# Reshaping a nanobody against a bacterial monooxygenase

The target is an antibiotic biosynthesis monooxygenase from Rhodobacterales. The site is a largely hydrophobic helical face, with neighboring loops and a strand edge.

Target sequence: MIVRIWQGWTTHENADAYEHLLTTKIIPAILAKEIPGLLDVEVFRRETEDETEFMTKYSFDKMDSVKLMAGGDPEKSFVPEEAQRVLKRFETFARHFEKKY

Starting nanobody: QVQLVESGGGLVQPGGSLRLSCAASGSSPSLNLMGWYRQAPGKQRELVAHITRRGLKFYADSVKGRFTISRDNAKNTVYLQMNSLKPEDTAVYYCNEYTVDDGVLFMPNLDIYVSWGQGTQVTVSS

The two are predicted to dock like this:
Amino acid sequence: MIVRIWQGWTTHENADAYEHLLTTKIIPAILAKEIPGLLDVEVFRRETEDETEFMTKYSFDKMDSVKLMAGGDPEKSFVPEEAQRVLKRFETFARHFEKKY
Amino acid sequence: QVQLVESGGGLVQPGGSLRLSCAASGSSPSLNLMGWYRQAPGKQRELVAHITRRGLKFYADSVKGRFTISRDNAKNTVYLQMNSLKPEDTAVYYCNEYTVDDGVLFMPNLDIYVSWGQGTQVTVSS
Repeated sequence: MIVRIWQGWTTHENADAYEHLLTTKIIPAILAKEIPGLLDVEVFRRETEDETEFMTKYSFDKMDSVKLMAGGDPEKSFVPEEAQRVLKRFETFARHFEKKY
Repeated sequence: QVQLVESGGGLVQPGGSLRLSCAASGSSPSLNLMGWYRQAPGKQRELVAHITRRGLKFYADSVKGRFTISRDNAKNTVYLQMNSLKPEDTAVYYCNEYTVDDGVLFMPNLDIYVSWGQGTQVTVSS
């Protein structure tokens, strides 16, 4: 099992808007594709002193399945323009981990 | 082209239960992702729950542990079991269906198409 991790940060004021966009548009679009080998999608949120941090976690059966979603360069992230308008900063890469336990 | 018809709404006392149904008919869409939204008077429509064809589920925090989404793919029907109902659950509940353009990579192509039902009223009142 492979997990794909990506992180983005908002101002505290934009946090709810980004969460709404993520849960009602971005993630639904991904889920509606029915990507073979995509097993789960999870979103995590925490407040820090200056920012709200978001982490997305995609669970896949194998790396080939990641490439169906991410294309030939699976480590590159693609952040929609609408999301960029509410994010303060974000990772341009996603990291992949093999689940060991 | 897809028609979504909700049923099962009504008036119920706090702590009661209702089961909503949404049947899809018409052209045979993918029905990859189906969901429930609700809208109270004067508020924006909000996501309640959604479920993929393979059974991956999401719930809004306000309904976790009280509501259960399920689907019967043979009947093209999605259900929302609502338990422990509260007055703040009073709203029009809408079923929807998301469809995406097949063959498009995840990013930057997040084109989705959404079909909505006409809604069913749920009123939770003493």

Residues are numbered sequentially along each chain, with no antibody scheme. All structures and binding outcomes here are computed predictions, not assay measurements.

Initially, the binder's CDR1 meets the helix around target A32, CDR2 reaches target E34 and L39, and CDR3 runs along the helix and out to target M69 and P80. Each trial mutates the best design so far, called the parent sequence.

## Trial 1: N32D+L33V+R54Y

In CDR1, N32 hydrogen-bonds to the backbone of target A32, and L33 rests on target P28, L31 and A32. In CDR2, R54 forms a salt bridge with target E34. By the model's reckoning, this variant is a much weaker binder than the parent sequence. It cannot be placed reliably. Removing a positive charge and adding a negative one near target E34 may hurt, as may shortening the leucine.

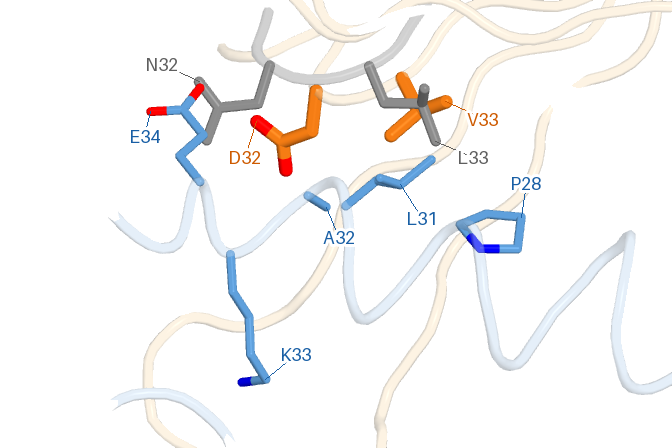
Binder L33V and N32D near target P28, L31, A32 and E34, with old side chains gray, new ones orange and target residues blue. Here and below, any dashes link polar atoms that lie close in one sampled model; the discussion ignores those that don't recur across predictions.

## Trial 2: R54I+L56R

Binder R54 pairs with target E34, while L56, also in CDR2, lies against target L39. Predicted binding strength seems lower than for the parent sequence. Binder I54 still touches target E34 and bonds to it through its own backbone, and R56 bonds to the backbone of target L38. These apparently fail to replace the salt bridge and leucine packing.

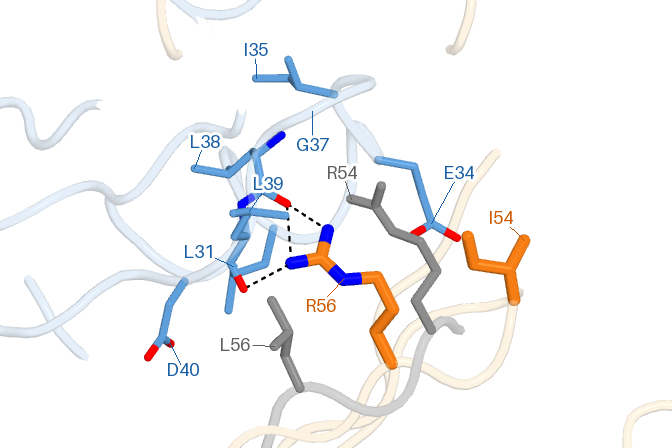
Binder L56R and R54I near target E34, L38 and L39.

## Trial 3: M107L

M107, in CDR3, only grazes target M69, F78 and P80. The computed call is that binding stays about flat. The leucine settles against target F78, but this exchange of similar hydrophobic side chains seems to add little. The parent sequence stays.

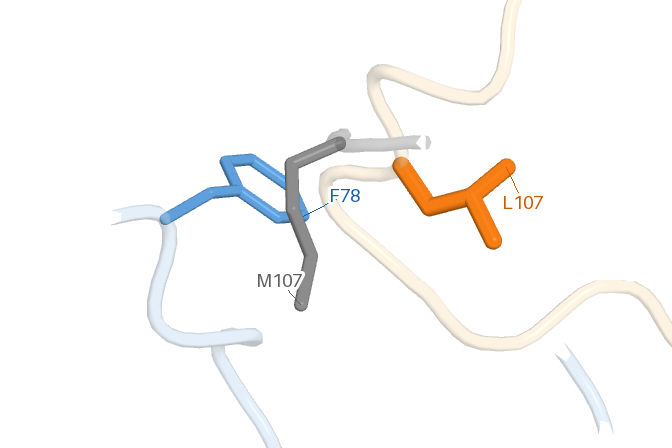
Binder M107L beside target F78, with the old binder laid onto the new pose.

## Trial 4: H50Y

H50, in CDR2, sits against target P28. The model suggests that H50Y favors complex formation. The tyrosine keeps that contact, adds target L31 and hydrogen-bonds to the backbone of target T23, which binder L47 now also touches. Fuller coverage of the hydrophobic helix face probably helps. H50Y joins the parent sequence.

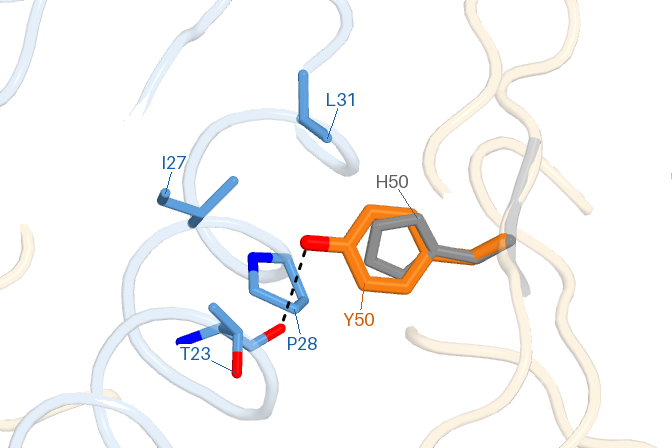
Binder H50Y near target T23, I27, P28 and L31.

## Trial 5: F58L+M107K+N109S

Binder M107 now leans on target I30, while F58 in CDR2 and N109 in CDR3 have no consistent partners. The predicted effect is strongly unfavorable. Binder K107 makes a backbone hydrogen bond to target K33, but L58 and S109 make only glancing contacts. Putting a charge where methionine covered target I30 is a plausible cause, though it is not isolated.

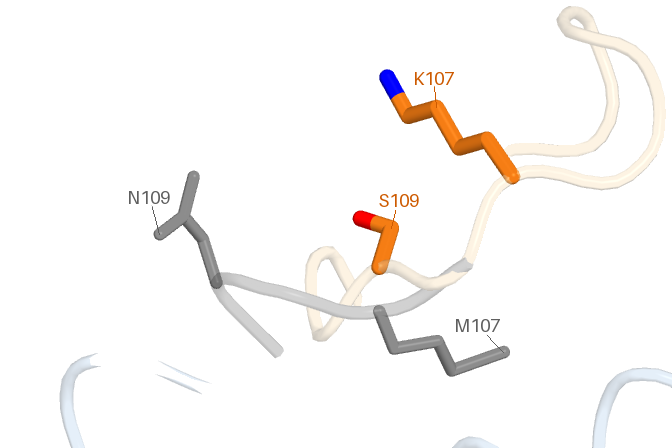
Binder M107K and N109S, with the old binder laid onto the new pose and no target residue close enough to draw.

## Trial 6: R54V+D102T

Binder R54 pairs with target E34 and bonds to the backbone of target I35, whereas D102 in CDR3 has no regular contact. Modelled affinity is far lower than for the parent sequence. No dependable pose emerges. Valine can make neither of the arginine's polar interactions, so I suspect R54V, although D102T could disturb the loop.

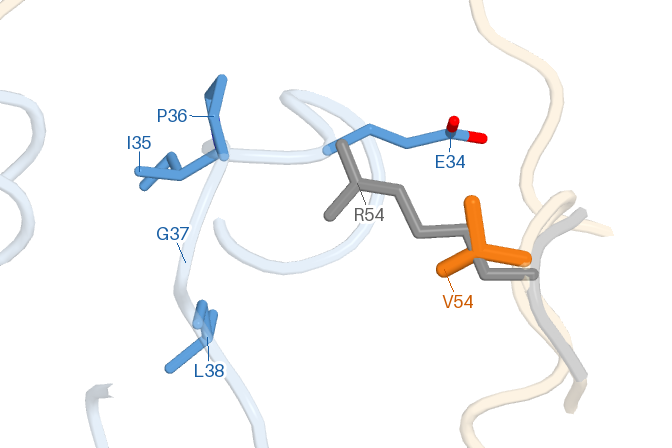
Binder R54V near target E34, I35 and L38.

## Trial 7: L33F+R53K+L110W

Binder L33 covers target P28, L31 and A32, and the backbone of R53 in CDR2 bonds to target E34. L110 in CDR3 touches target I26, P80 and E82. The model rates this variant a much weaker binder. Its placement is uncertain, but two aromatic rings may be too bulky where leucines fitted.

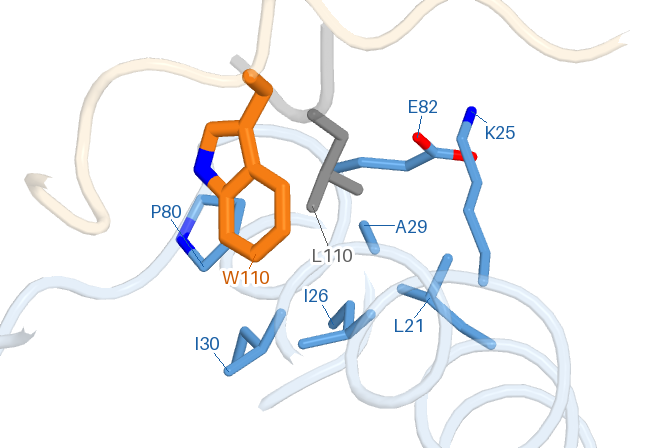
Binder L110W near target I26, P80 and E82.

## Trial 8: L31R+G103S+M107I

Binder L31 in CDR1 has no stable partner, G103 in CDR3 brushes target K33, and M107 contacts target I30. Binding strength appears higher in the prediction. Binder R31 reaches target K33 and E34, while S103 makes no lasting contact. Binder I107 nestles among target I30, M69 and F78, with a backbone-to-backbone hydrogen bond to M69. Binder N32 loses its contacts.

The better-seated isoleucine and an arginine near a glutamate are both credible contributors, and this trial cannot separate them. All three mutations are carried forward.

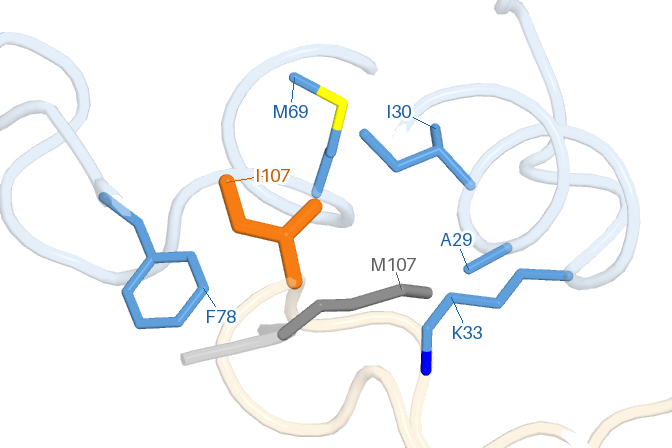
Binder M107I near target I30, M69 and F78.

## Trial 9: Y98H

Y98, in CDR3, lies against target T24 and P28 and hydrogen-bonds to the T24 backbone. The model's call is that binding is sharply down. Histidine merely skims target P28 and A32, and the hydrogen bond is gone. This single mutation suggests that the position needs tyrosine's reach, combining ring packing with a hydroxyl at the tip.

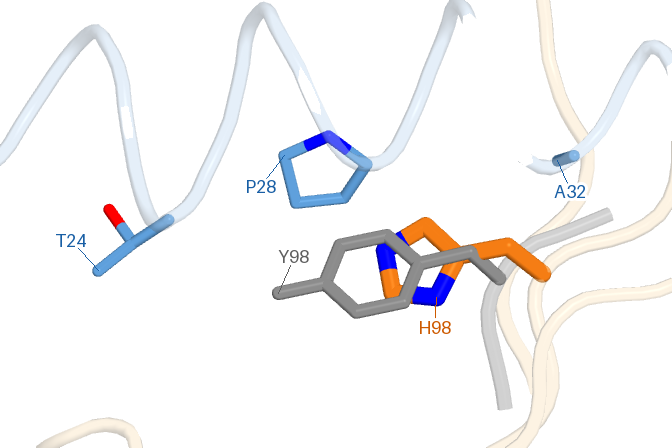
Binder Y98H near target T24, P28 and A32.

## Trial 10: R31L+Y50H+F106A

Binder R31 touches target K33 and E34, Y50 engages target T23, P28 and L31, and F106 in CDR3 rests on target A70 and G71. In the calculation, the combination strongly disfavors complex formation. Binder L31 has no firm contact, H50 retains only target P28, and A106 scarcely reaches target K33. Two mutations undo earlier accepted changes, so the cost of losing the phenylalanine is unclear.

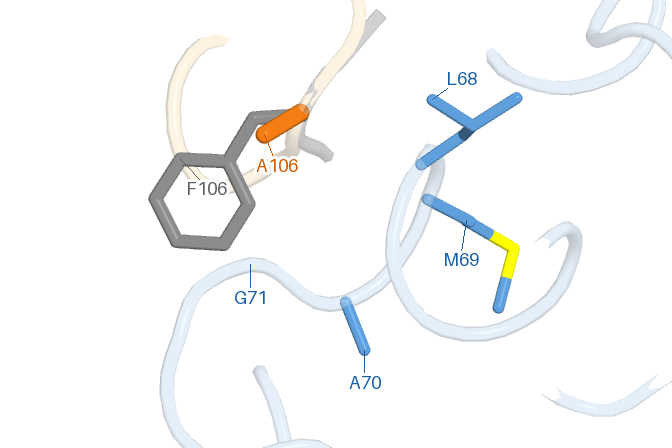
Binder F106A near target M69, A70 and G71.

## Trial 11: L56K+F106L

Binder L56 contacts target L39, and F106 lies over target A70 and G71. The computed effect on binding is very unfavorable. Binder K56 bonds to the backbones of target L38 and L39, while L106 only brushes its neighbors, and R53 loses its bond to target E34. As in trial 2, new backbone bonds seem not to compensate for lost hydrophobic packing.

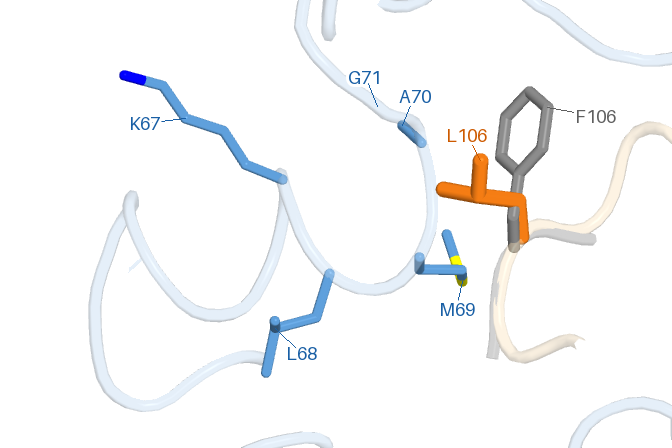
Binder F106L near target L68, M69, A70 and G71.

## Trial 12: N32I+L110V

Binder N32 now only grazes target A32 and E34, while L110 sits against target A29 and F78. Expected affinity is much lower than for the parent sequence. The model finds no convincing arrangement. Valine may be too short to span those partners, or the branched isoleucine may distort CDR1.

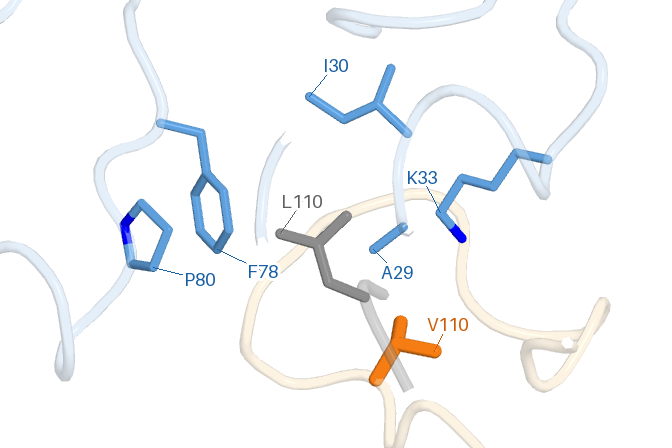
Binder L110V near target A29, F78 and P80.

## Trial 13: T52V+Y98M

T52, in CDR2, touches target L31, and binder Y98 holds target T24 and P28. By the model's estimate, this is a far weaker binder. Binder V52 keeps the threonine's contact, while M98 lies on target P28 and A29 without bonding to T24. Binder R53 also loses its bond to target E34. Together with Y98H, this suggests that hydrophobic contact alone is insufficient at position 98.

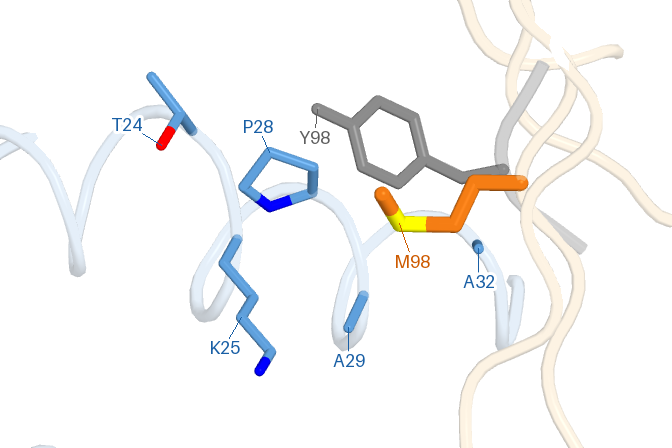
Binder Y98M near target T24, P28 and A29.

## Trial 14: I112L

I112, in CDR3, contacts target A29. Modelled binding strength comes out higher than for the parent sequence. Leucine keeps that contact and adds target K25, one helical turn away. Moving the branch point outward probably fits the helix better at no change in size. I112L is carried forward.

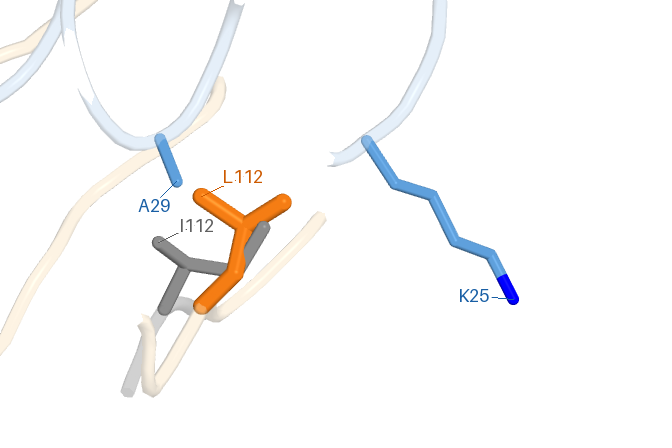
Binder I112L beside target K25 and A29.

## Trial 15: R31I+Y98P+L112P

Binder R31 bonds to the backbone of target K33 and touches E34. Binder Y98 engages target T24 and P28, and L112 spans target K25 and A29. The prediction has binding steeply down. There is no trustworthy pose to inspect. Two prolines probably disrupt the CDR3 backbone, besides removing side chains that covered the helix.

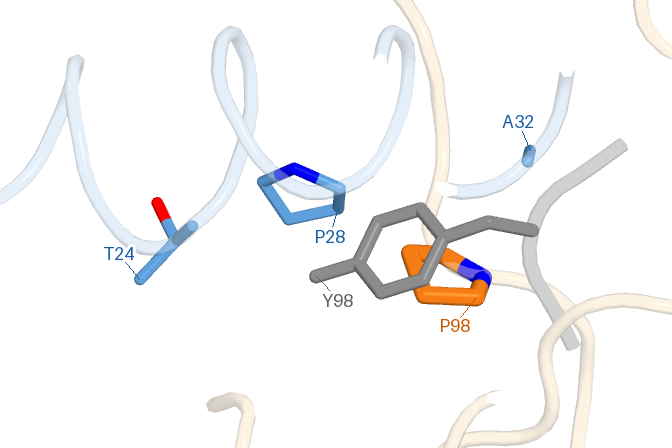
Binder Y98P near target T24, P28 and A32.

## Trial 16: R31N+F58V

Binder R31 engages target K33 and E34, and F58 now rests on target L31. The pair is predicted to disfavor complex formation. Binder N31 touches only target E34, V58 hardly reaches the surface, and I107 loses its bond to target M69. Framework Y37 and Q44 gain contacts with target T23 and H20, apparently too little to offset the shorter side chains.

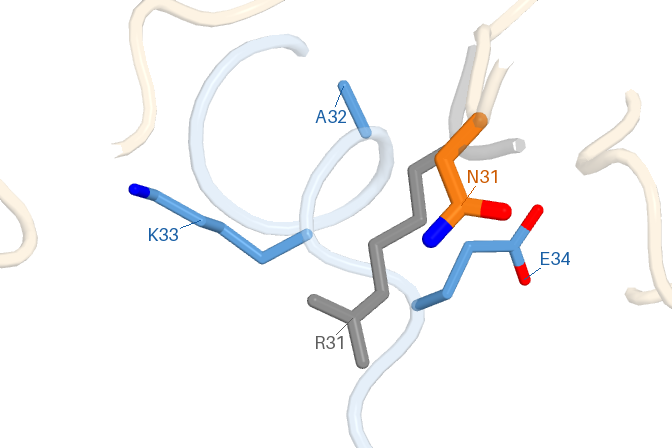
Binder R31N near target A32, K33 and E34.

## Trial 17: Y50L+R53Y

Binder Y50 bonds to the backbone of target T23 and covers P28 and L31, while R53 bonds to target E34 through its backbone. The modelled effect is favorable. Binder L50 keeps only target L31, and Y53 preserves the backbone bond. Framework Y37 takes over the bond to target T23 and Q44 reaches target H20, while binder R31 loses its contacts.

The smaller leucine may let the framework settle closer, but similar framework contacts appeared in trial 16, so they do not fully explain the gain. Neither mutation is tested alone, and both enter the parent sequence.

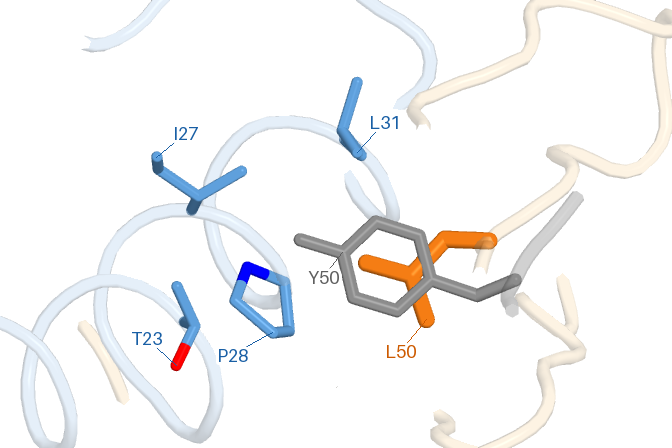
Binder Y50L near target T23, I27, P28 and L31.

## Trial 18: L50Q

Binder L50 sits against target L31. Predicted affinity is far below that of the parent sequence. Glutamine makes only slight contact there, and binder Y37 and Q44 lose their hold on target T23, T24 and H20. A polar amide seems poorly suited to this hydrophobic patch, consistent with tyrosine outperforming histidine.

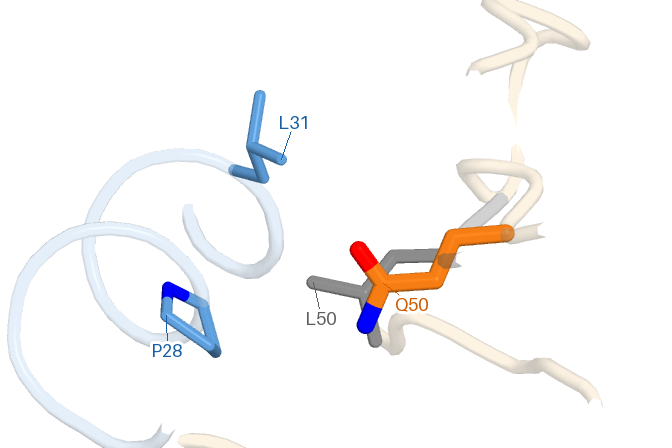
Binder L50Q near target P28 and L31.

## The resulting design

The best design comes from trial 17 and carries L31R+H50L+R53Y+G103S+M107I+I112L relative to the start. It is predicted to bind far better than the starting nanobody, with a confidently modelled interface.

Final sequence: QVQLVESGGGLVQPGGSLRLSCAASGSSPSRNLMGWYRQAPGKQRELVALITYRGLKFYADSVKGRFTISRDNAKNTVYLQMNSLKPEDTAVYYCNEYTVDDSVLFIPNLDLYVSWGQGTQVTVSS

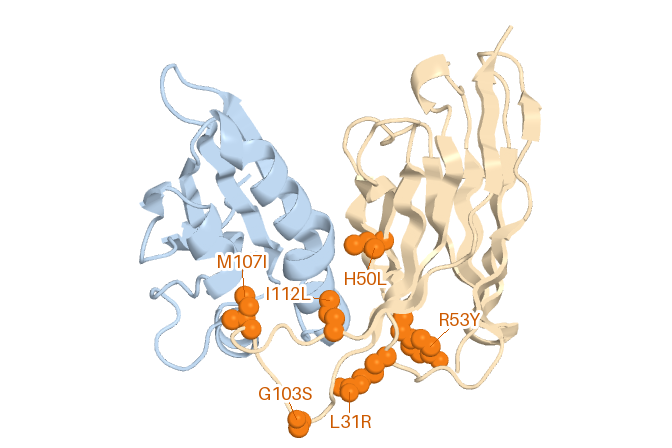
The whole final complex, with the target pale blue, the binder pale orange and side chains that differ from the start as orange spheres.

## What this target wants from a binder

The predictions favor close hydrophobic coverage of the target helix from I26 to A32. Single mutations give the clearest guidance. Binder position 98 prefers tyrosine, covering target P28 and bonding to the T24 backbone. Position 50 suits leucine or tyrosine against target L31, and position 112 prefers leucine to isoleucine across target K25 and A29.

Evidence elsewhere comes mostly from combined mutations. It favors an aliphatic residue at binder position 107 against target I30 and M69, leucines at 33, 56 and 110, and phenylalanines at 58 and 106. Near target E34, it supports keeping binder R54 and the backbone bond from position 53. Framework Y37, Q44 and L47 extend the interface toward target H20 and T23.

The predictions argue against small polar residues at binder position 50 and against replacing Y98. More tentatively, they discourage charges at 56 or 107, resizing the leucines at 33 and 110, and new prolines at 98 and 112. On this surface, an added hydrogen bond seldom appears to repay lost packing.